# Editing a minibinder against archaeal HydG

Target, archaeal HydG protein (possibly a single domain): MSDTVKIMSIITDSHDTKTFEFQWDDKVSPGQFIMVWKPGMEEIPMSLSKTSRIKSITVKNIGKDTQKLCELGLGDPIRIRGPYGKGFDMKKSKNMLIIGGGVGTAAVIPVVKETGADTIIGARSAKDIIMDEVAGKYAKNLWLATDDGTKGFRGNVVQLMKEKVRENKYDMVIACGPEIMQYHLYKACVELNIDCQLSLERYMKCGAGVCGCCMMDDMRVCKDGPVFTKEQISKMSDFGVSKRDECGRLVKLG

Starting binder, 84 residues: MLLSDDVKFNDEQNILNKHGEFIAQIPLAPGADVDLDELLEETKEYALENHGVDLSGLTLDDVSFVFDEEDPRIIFTGKPKKKR

Co-folded model of the target and the binder:
Amino acid sequence: MSDTVKIMSIITDSHDTKTFEFQWDDKVSPGQFIMVWKPGMEEIPMSLSKTSRIKSITVKNIGKDTQKLCELGLGDPIRIRGPYGKGFDMKKSKNMLIIGGGVGTAAVIPVVKETGADTIIGARSAKDIIMDEVAGKYAKNLWLATDDGTKGFRGNVVQLMKEKVRENKYDMVIACGPEIMQYHLYKACVELNIDCQLSLERYMKCGAGVCGCCMMDDMRVCKDGPVFTKEQISKMSDFGVSKRDECGRLVKLG
Amino acid sequence: MLLSDDVKFNDEQNILNKHGEFIAQIPLAPGADVDLDELLEETKEYALENHGVDLSGLTLDDVSFVFDEEDPRIIFTGKPKKKR
Repeated sequence: MSDTVKIMSIITDSHDTKTFEFQWDDKVSPGQFIMVWKPGMEEIPMSLSKTSRIKSITVKNIGKDTQKLCELGLGDPIRIRGPYGKGFDMKKSKNMLIIGGGVGTAAVIPVVKETGADTIIGARSAKDIIMDEVAGKYAKNLWLATDDGTKGFRGNVVQLMKEKVRENKYDMVIACGPEIMQYHLYKACVELNIDCQLSLERYMKCGAGVCGCCMMDDMRVCKDGPVFTKEQISKMSDFGVSKRDECGRLVKLG
Repeated sequence: MLLSDDVKFNDEQNILNKHGEFIAQIPLAPGADVDLDELLEETKEYALENHGVDLSGLTLDDVSFVFDEEDPRIIFTGKPKKKR
């Protein structure tokens, strides 16, 4: 079942990323997603960057469908359905570290707001950082990492995470970002014996777990995830190596 | 307190859109009491003075006010009435 909503607010987060706000009263847990559509695009999954009565999606313009979304103006309608997926389980942690990479930062902002936990935000360059002001209002500590060193720590979020776990004993890492980043976060968590919950992304058609396009080994990202535990990830062979395209074919990452 | 002390219009996002609707974001001070009749009149004054948009014929039944508790604000939507 789908709903039509109108865009009531637009925020420019960076040179290529916008946040669109709309009223939608359905309950959404952090880490769940919705399927979004407007004329001229395929329906695509979007995480919620804001989960109150005023919801938001945050869109990085990387292709034809996200470009169509980035063209939205105030008052424009979109069609949505959901919420779908299993969100983050914040009750499993007493001292978590939240990590956002690139536009994946938007997906973990609701966790930052709910928990106030220590947070790392990473990007390639200072111009690509999003939502550091929002995160800074809620996080106990906020650290930034840029690959080129133009803001904060010079390096990636995995390097910074390894430094921060020497200074503070975290029992859980919650993250969303590029799959390669999350793969290396996962490996670091295994080495350090720290639990994790990672929000993973795959191509989706149905959003409800019936079509199989979102498969990762024997799991469906839309039904079994998008948030997966360290134990679930340990059983995956595709993670960080390959993904499925629109036709269900495995494509090598990297 | 009264709307005018607790209400500041956000000029950067307040526009007449391509659908002929005037949309305004109205940040609220913590604990603000909002009288919608007063807010409507202040919004009409703001729209005319700052954007040249005439909302004078609108009543509360003609407009939408959406309250956002997480980022305290009201989002107003109203469509100017057509001239005869």

The target's site includes strand residues Lys6, Met8, Ser9, Ile10, Glu21 and Lys50, a loop at Ser52 and Arg53, the stretch from Leu74 to Pro77, and Lys113 on a helix. All structures and outcomes here are computed, and none is measured. Each design is compared with its parent, the best binder up to that point, and edits always refer to the binder.

## Q13Y+E70N

The binder's loop residue Gln13 only grazes target Ser9, Ile10 and Leu74. Its Glu70, in another loop, rests against target Lys50, Ser52 and Lys113, forming a salt bridge with the last. What do an aromatic ring and a neutral amide do here?

Computed binding drops sharply, and no reliable pose emerges. Losing the salt bridge is a plausible cause, though either edit could be responsible.

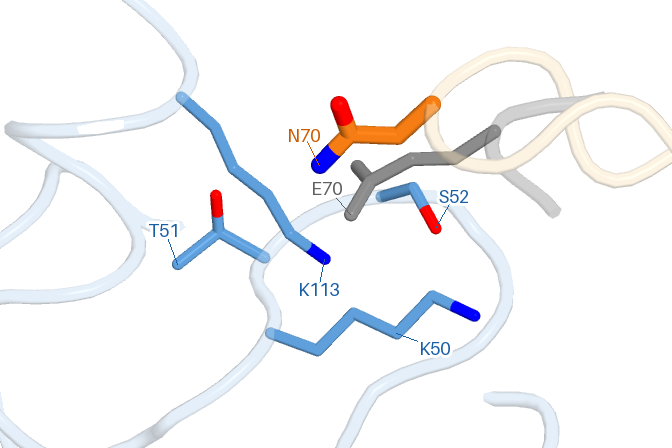
E70N beside target Lys50, Ser52 and Lys113, with the old side chain gray, the new one orange and target residues blue. Only one of the repeated predictions is pictured each time, with dashes for its possible hydrogen bonds; the discussion ignores those that don't recur across predictions.

## E70P

How does the binder fare when only Glu70, the partner of target Lys113, changes, this time to proline?

It is expected to be a far weaker binder, with no dependable placement. Proline removes the charge and restricts the backbone, and both may matter.

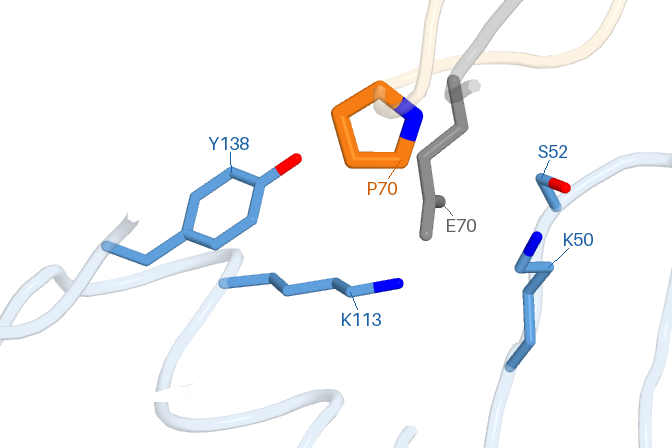
E70P with target Lys50, Ser52, Lys113 and Tyr138.

## E70Y+I75H

Glu70 sits by the target's lysines, while Ile75, on the binder's fourth strand, leans on target Met8. Would two rings suit these spots?

The design underperforms in silico. Tyr70 touches only Ser52, and His75 still meets Met8. Binder Gln25 gains a hydrogen bond to Met8's backbone, but binder Phe67 loses its backbone bond to target Arg53. The missing charge may contribute, as may a more polar neighbor for methionine.

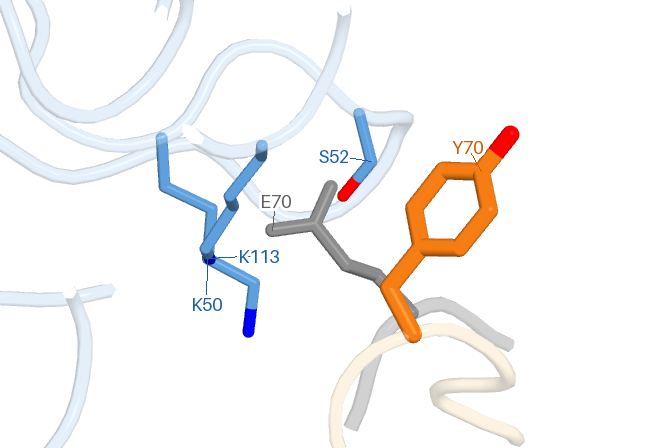
E70Y with target Lys50, Ser52 and Lys113.

## D71Y

The binder's loop residue Asp71 forms a salt bridge with target Lys50 but also lies near the like-charged target Glu21. Is tyrosine a good trade?

Computed binding goes down, and the pose becomes uncertain. The attraction to Lys50 may outweigh the repulsion, or the ring may fit poorly.

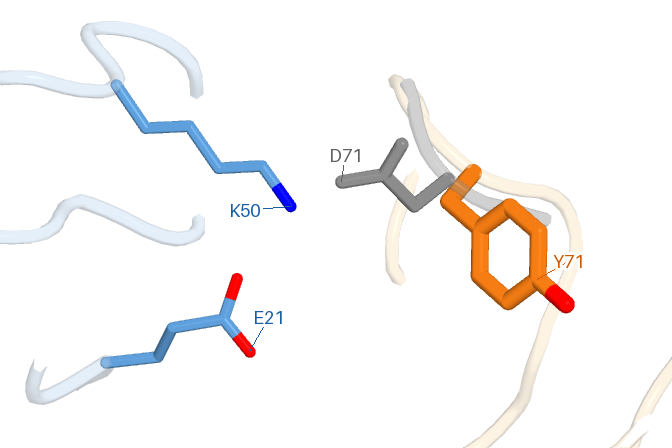
D71Y with target Glu21 and Lys50.

## K18Y+D68Q

The binder's Lys18, in a loop, pairs with target Asp76. Its Asp68, on the third strand, pairs with target Lys50 and touches Ile54, close to target Glu21. What happens when both become neutral?

This is predicted to diminish binding greatly, leaving no trustworthy pose. Both edits remove salt bridges, a likely cost that cannot be divided between them.

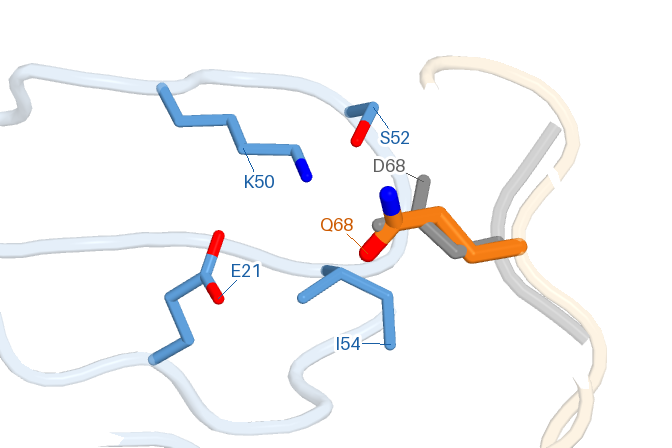
D68Q laid onto the parent's pose, with target Glu21, Lys50, Ser52 and Ile54.

## Q13L+K18S

Binder Gln13 brushes the target around Ser9, and Lys18 pairs with target Asp76. How do leucine and serine compare?

The result is expected to be a weaker binder, and its placement is unresolved. Serine cannot form the salt bridge and leucine's side chain cannot hydrogen-bond, so either loss might count.

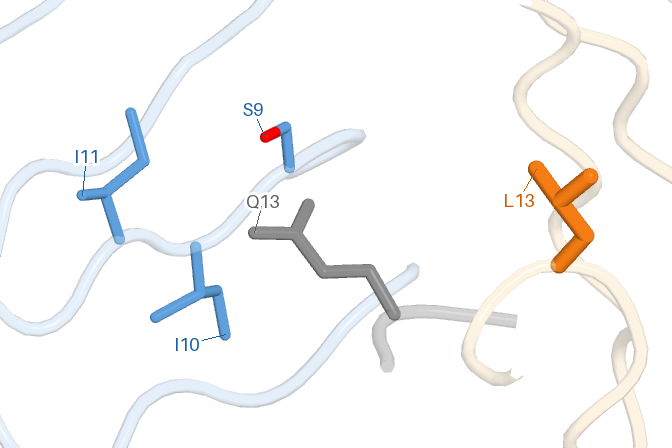
Q13L laid onto the parent's pose, with target Ser9, Ile10 and Ile11.

## N14A+H19Y

Asn14, on the binder's first strand, has no lasting target contact. Its loop residue His19 lies on target Gly75 and hydrogen-bonds to Asp76. What follows from trimming one and enlarging the other?

The pair is predicted to boost binding, and this design becomes the parent. Ala14 stays clear of the target, while Tyr19 keeps histidine's contacts. The larger ring may cover this surface better, but the contacts do not explain the gain or show which edit supplies it.

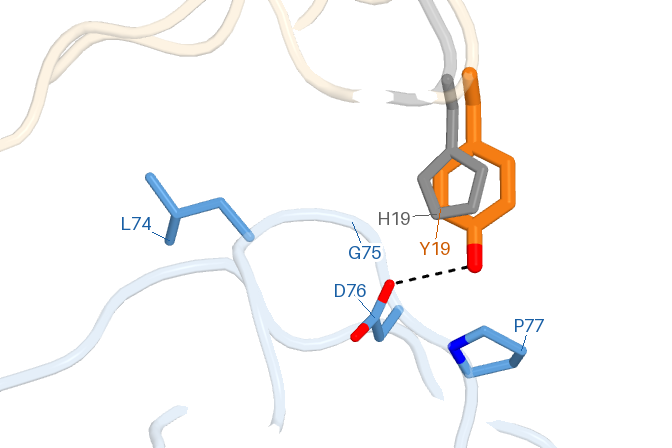
H19Y with target Leu74, Gly75, Asp76 and Pro77.

## E70S

Binder Glu70 still pairs with target Lys113. Can a small hydroxyl take its place?

The design underperforms its parent in silico. Ser70 hydrogen-bonds to target Ser52 and makes a backbone hydrogen bond with Tyr138, and binder Val66 reaches target Ile54. However, the Lys113 bridge disappears, along with binder Asp71's bridge to Lys50 and Phe67's bond to Arg53. Neutral hydrogen bonds seem a poor exchange for charge pairing here.

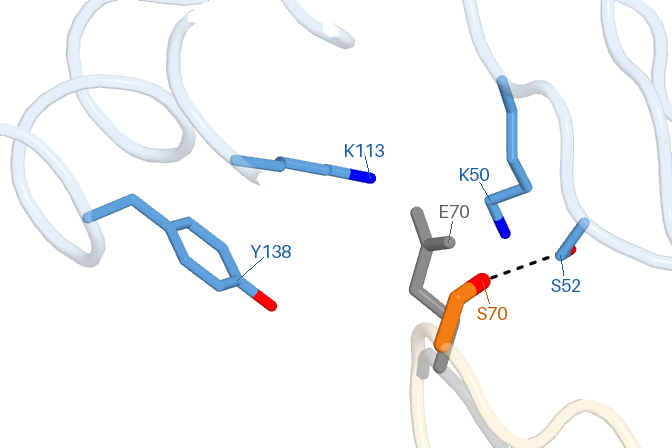
E70S with target Lys50, Ser52, Lys113 and Tyr138.

## E70K+R73K

Besides Glu70 at target Lys113, this design changes Arg73, on the binder's fourth strand, which pairs with target Glu21 near the like-charged Lys50. What does lysine at both positions bring?

Computed binding falls steeply, with no credible pose. Lys70 would put a positive charge among target lysines, making it the likelier cause given the other edits at this position.

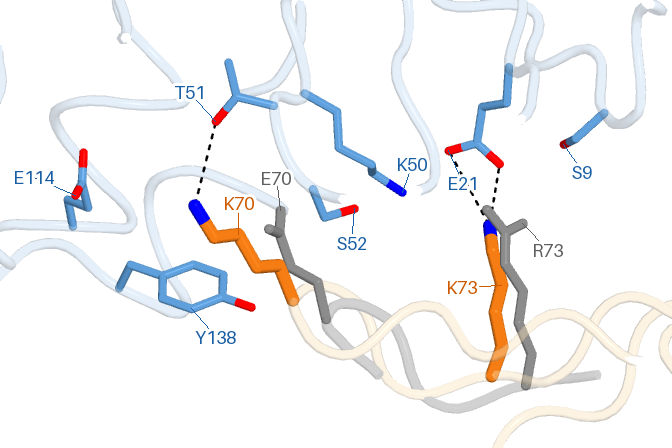
E70K+R73K with target residues including Glu21, Lys50, Ser52 and Glu114.

## Q25L+V53I

Gln25, on the binder's second strand, hydrogen-bonds to target Ser9, while its loop residue Val53 makes no consistent contact. Does more hydrocarbon help or hurt?

These edits are predicted to diminish binding. Leu25 hardly reaches Ser9, and Ile53 remains off the interface. The lost hydrogen bond is the apparent cost, although an effect of Ile53 on the fold is possible.

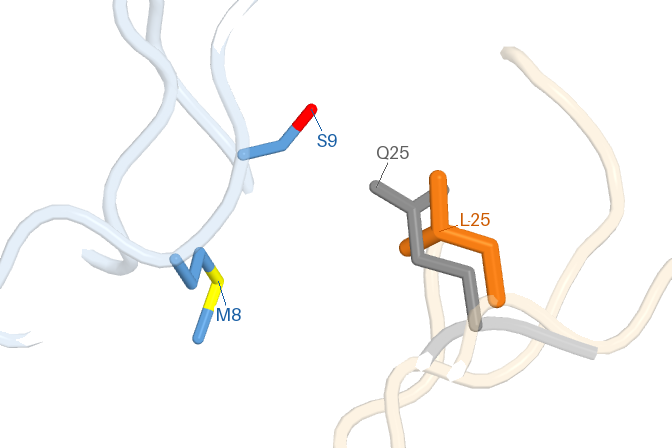
Q25L with target Met8 and Ser9.

## Q25N+R73K

Binder Gln25 bonds to target Ser9, and Arg73 pairs with target Glu21. What if each becomes a smaller relative?

This design is expected to be a stronger binder and takes over as parent. Asn25 keeps the Ser9 bond and adds one to the backbone of target Met8. Lys73 retains the Glu21 bridge, still near Lys50. The shorter amide may suit the target's strand better, though neither edit is tested alone.

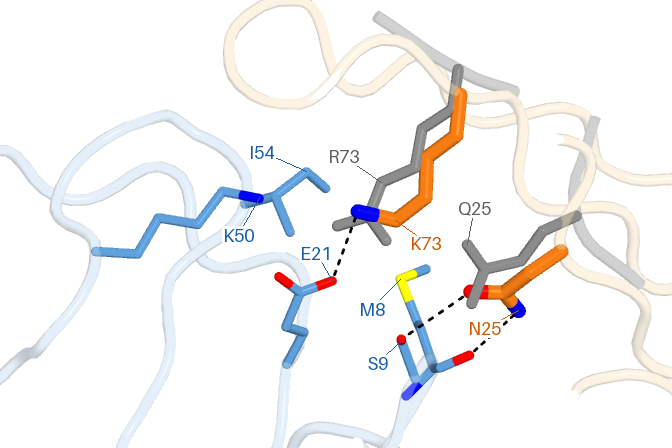
Q25N+R73K with target Met8, Ser9, Glu21 and Lys50.

## Q13N

In the current parent, binder Gln13 hydrogen-bonds to target Ser9 and the backbone of Ile10. What does shortening it by one carbon do?

Computed binding goes up, so Asn13 is carried forward. It keeps the Ile10 bond and now rests against Ser9 without hydrogen-bonding to it. The contacts alone do not account for the gain; perhaps a less flexible side chain is easier to hold in place.

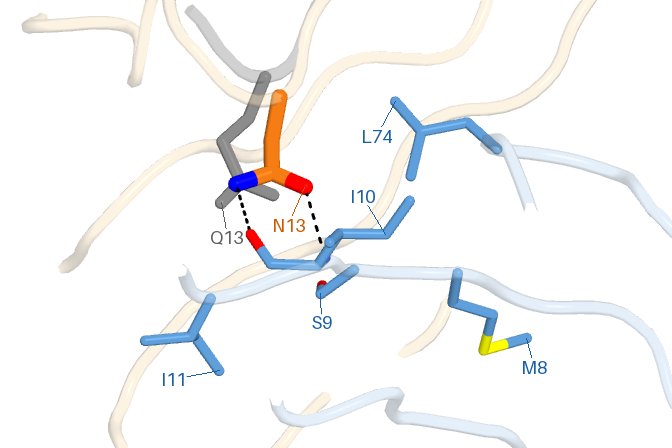
Q13N with target Met8, Ser9, Ile10 and Leu74.

## D68S

Binder Asp68 lies between an opposite charge, target Lys50, and a like one, target Glu21, while touching Ile54. Is neutral serine a better fit?

The edit is predicted to diminish binding. Ser68 still touches Ile54 but gives up the Lys50 bridge, and binder Asp71 loses its own as well. Asp68 probably helps position the neighboring loop, a role worth more than relief from repulsion.

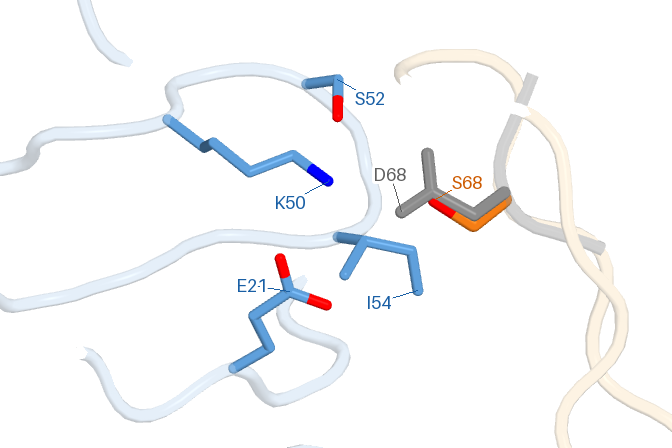
D68S with target Glu21, Lys50, Ser52 and Ile54.

## N13L+I15K

Binder Asn13 bonds to the backbone of target Ile10, and Ile15, on the first strand, sits against target Leu74. What if the polar position turns hydrophobic and the hydrophobic one charged?

In silico, the design underperforms. Leu13 touches Ile10 without the hydrogen bond, and Lys15 still meets Leu74. Either the missing bond or a charge beside leucine could be to blame.

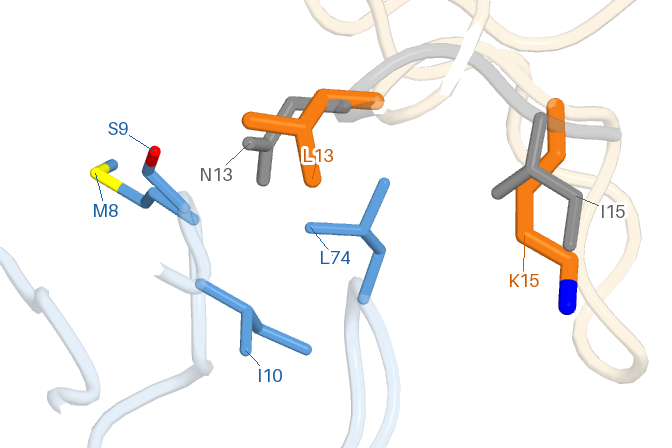
N13L+I15K with target Met8, Ser9, Ile10 and Leu74.

## F67Y+T77I

Phe67, on the binder's third strand, makes a backbone hydrogen bond with target Arg53. Thr77, on the fourth, has no stable contact. How do slightly larger side chains fare?

Computed binding is essentially unchanged, and the parent stays. Tyr67 loses the Arg53 bond and skims target Ile54, while Ile77 grazes target Lys6 and Met8. These changes may offset each other, or each may matter little.

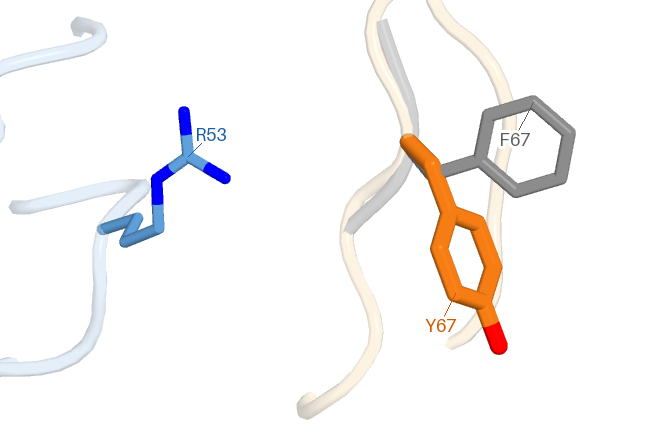
F67Y with target Arg53.

## What this target wants

The best design carries Q13N+N14A+H19Y+Q25N+R73K. It is expected to be a much stronger binder than the start, and its interface is modelled with confidence.

Final binder: MLLSDDVKFNDENAILNKYGEFIANIPLAPGADVDLDELLEETKEYALENHGVDLSGLTLDDVSFVFDEEDPKIIFTGKPKKKR

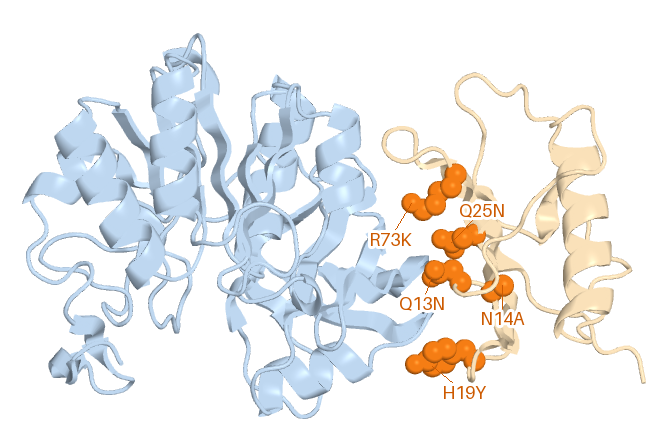
The final complex, with the target pale blue, the binder pale orange and the changed side chains as orange spheres.

The predictions favor acidic side chains at binder positions 68, 70 and 71, facing target Lys50 and Lys113. Every design that removes one of these charges fares worse, even with target Glu21 nearby. Along target Met8 to Ile10, they favor short amides at binder positions 13 and 25 that can reach the backbone.

Near target Asp76, the preferred design has a hydrogen-bonding ring, Tyr19, and keeps Lys18, though the evidence for both comes from paired edits. It also sets binder Lys73 against target Glu21, and its own Glu21 against target Lys6. Hydrophobic binder residues cover the nonpolar spots: Ile15 and Ile23 on target Leu74, and Val66 and Ile75 on Met8. Binder Asn17 bonds to Leu74's backbone.

The predictions argue against neutralizing the acidic cluster or reversing its charge, and, more tentatively, against leucine in place of the amides or polar groups at the hydrophobic contacts.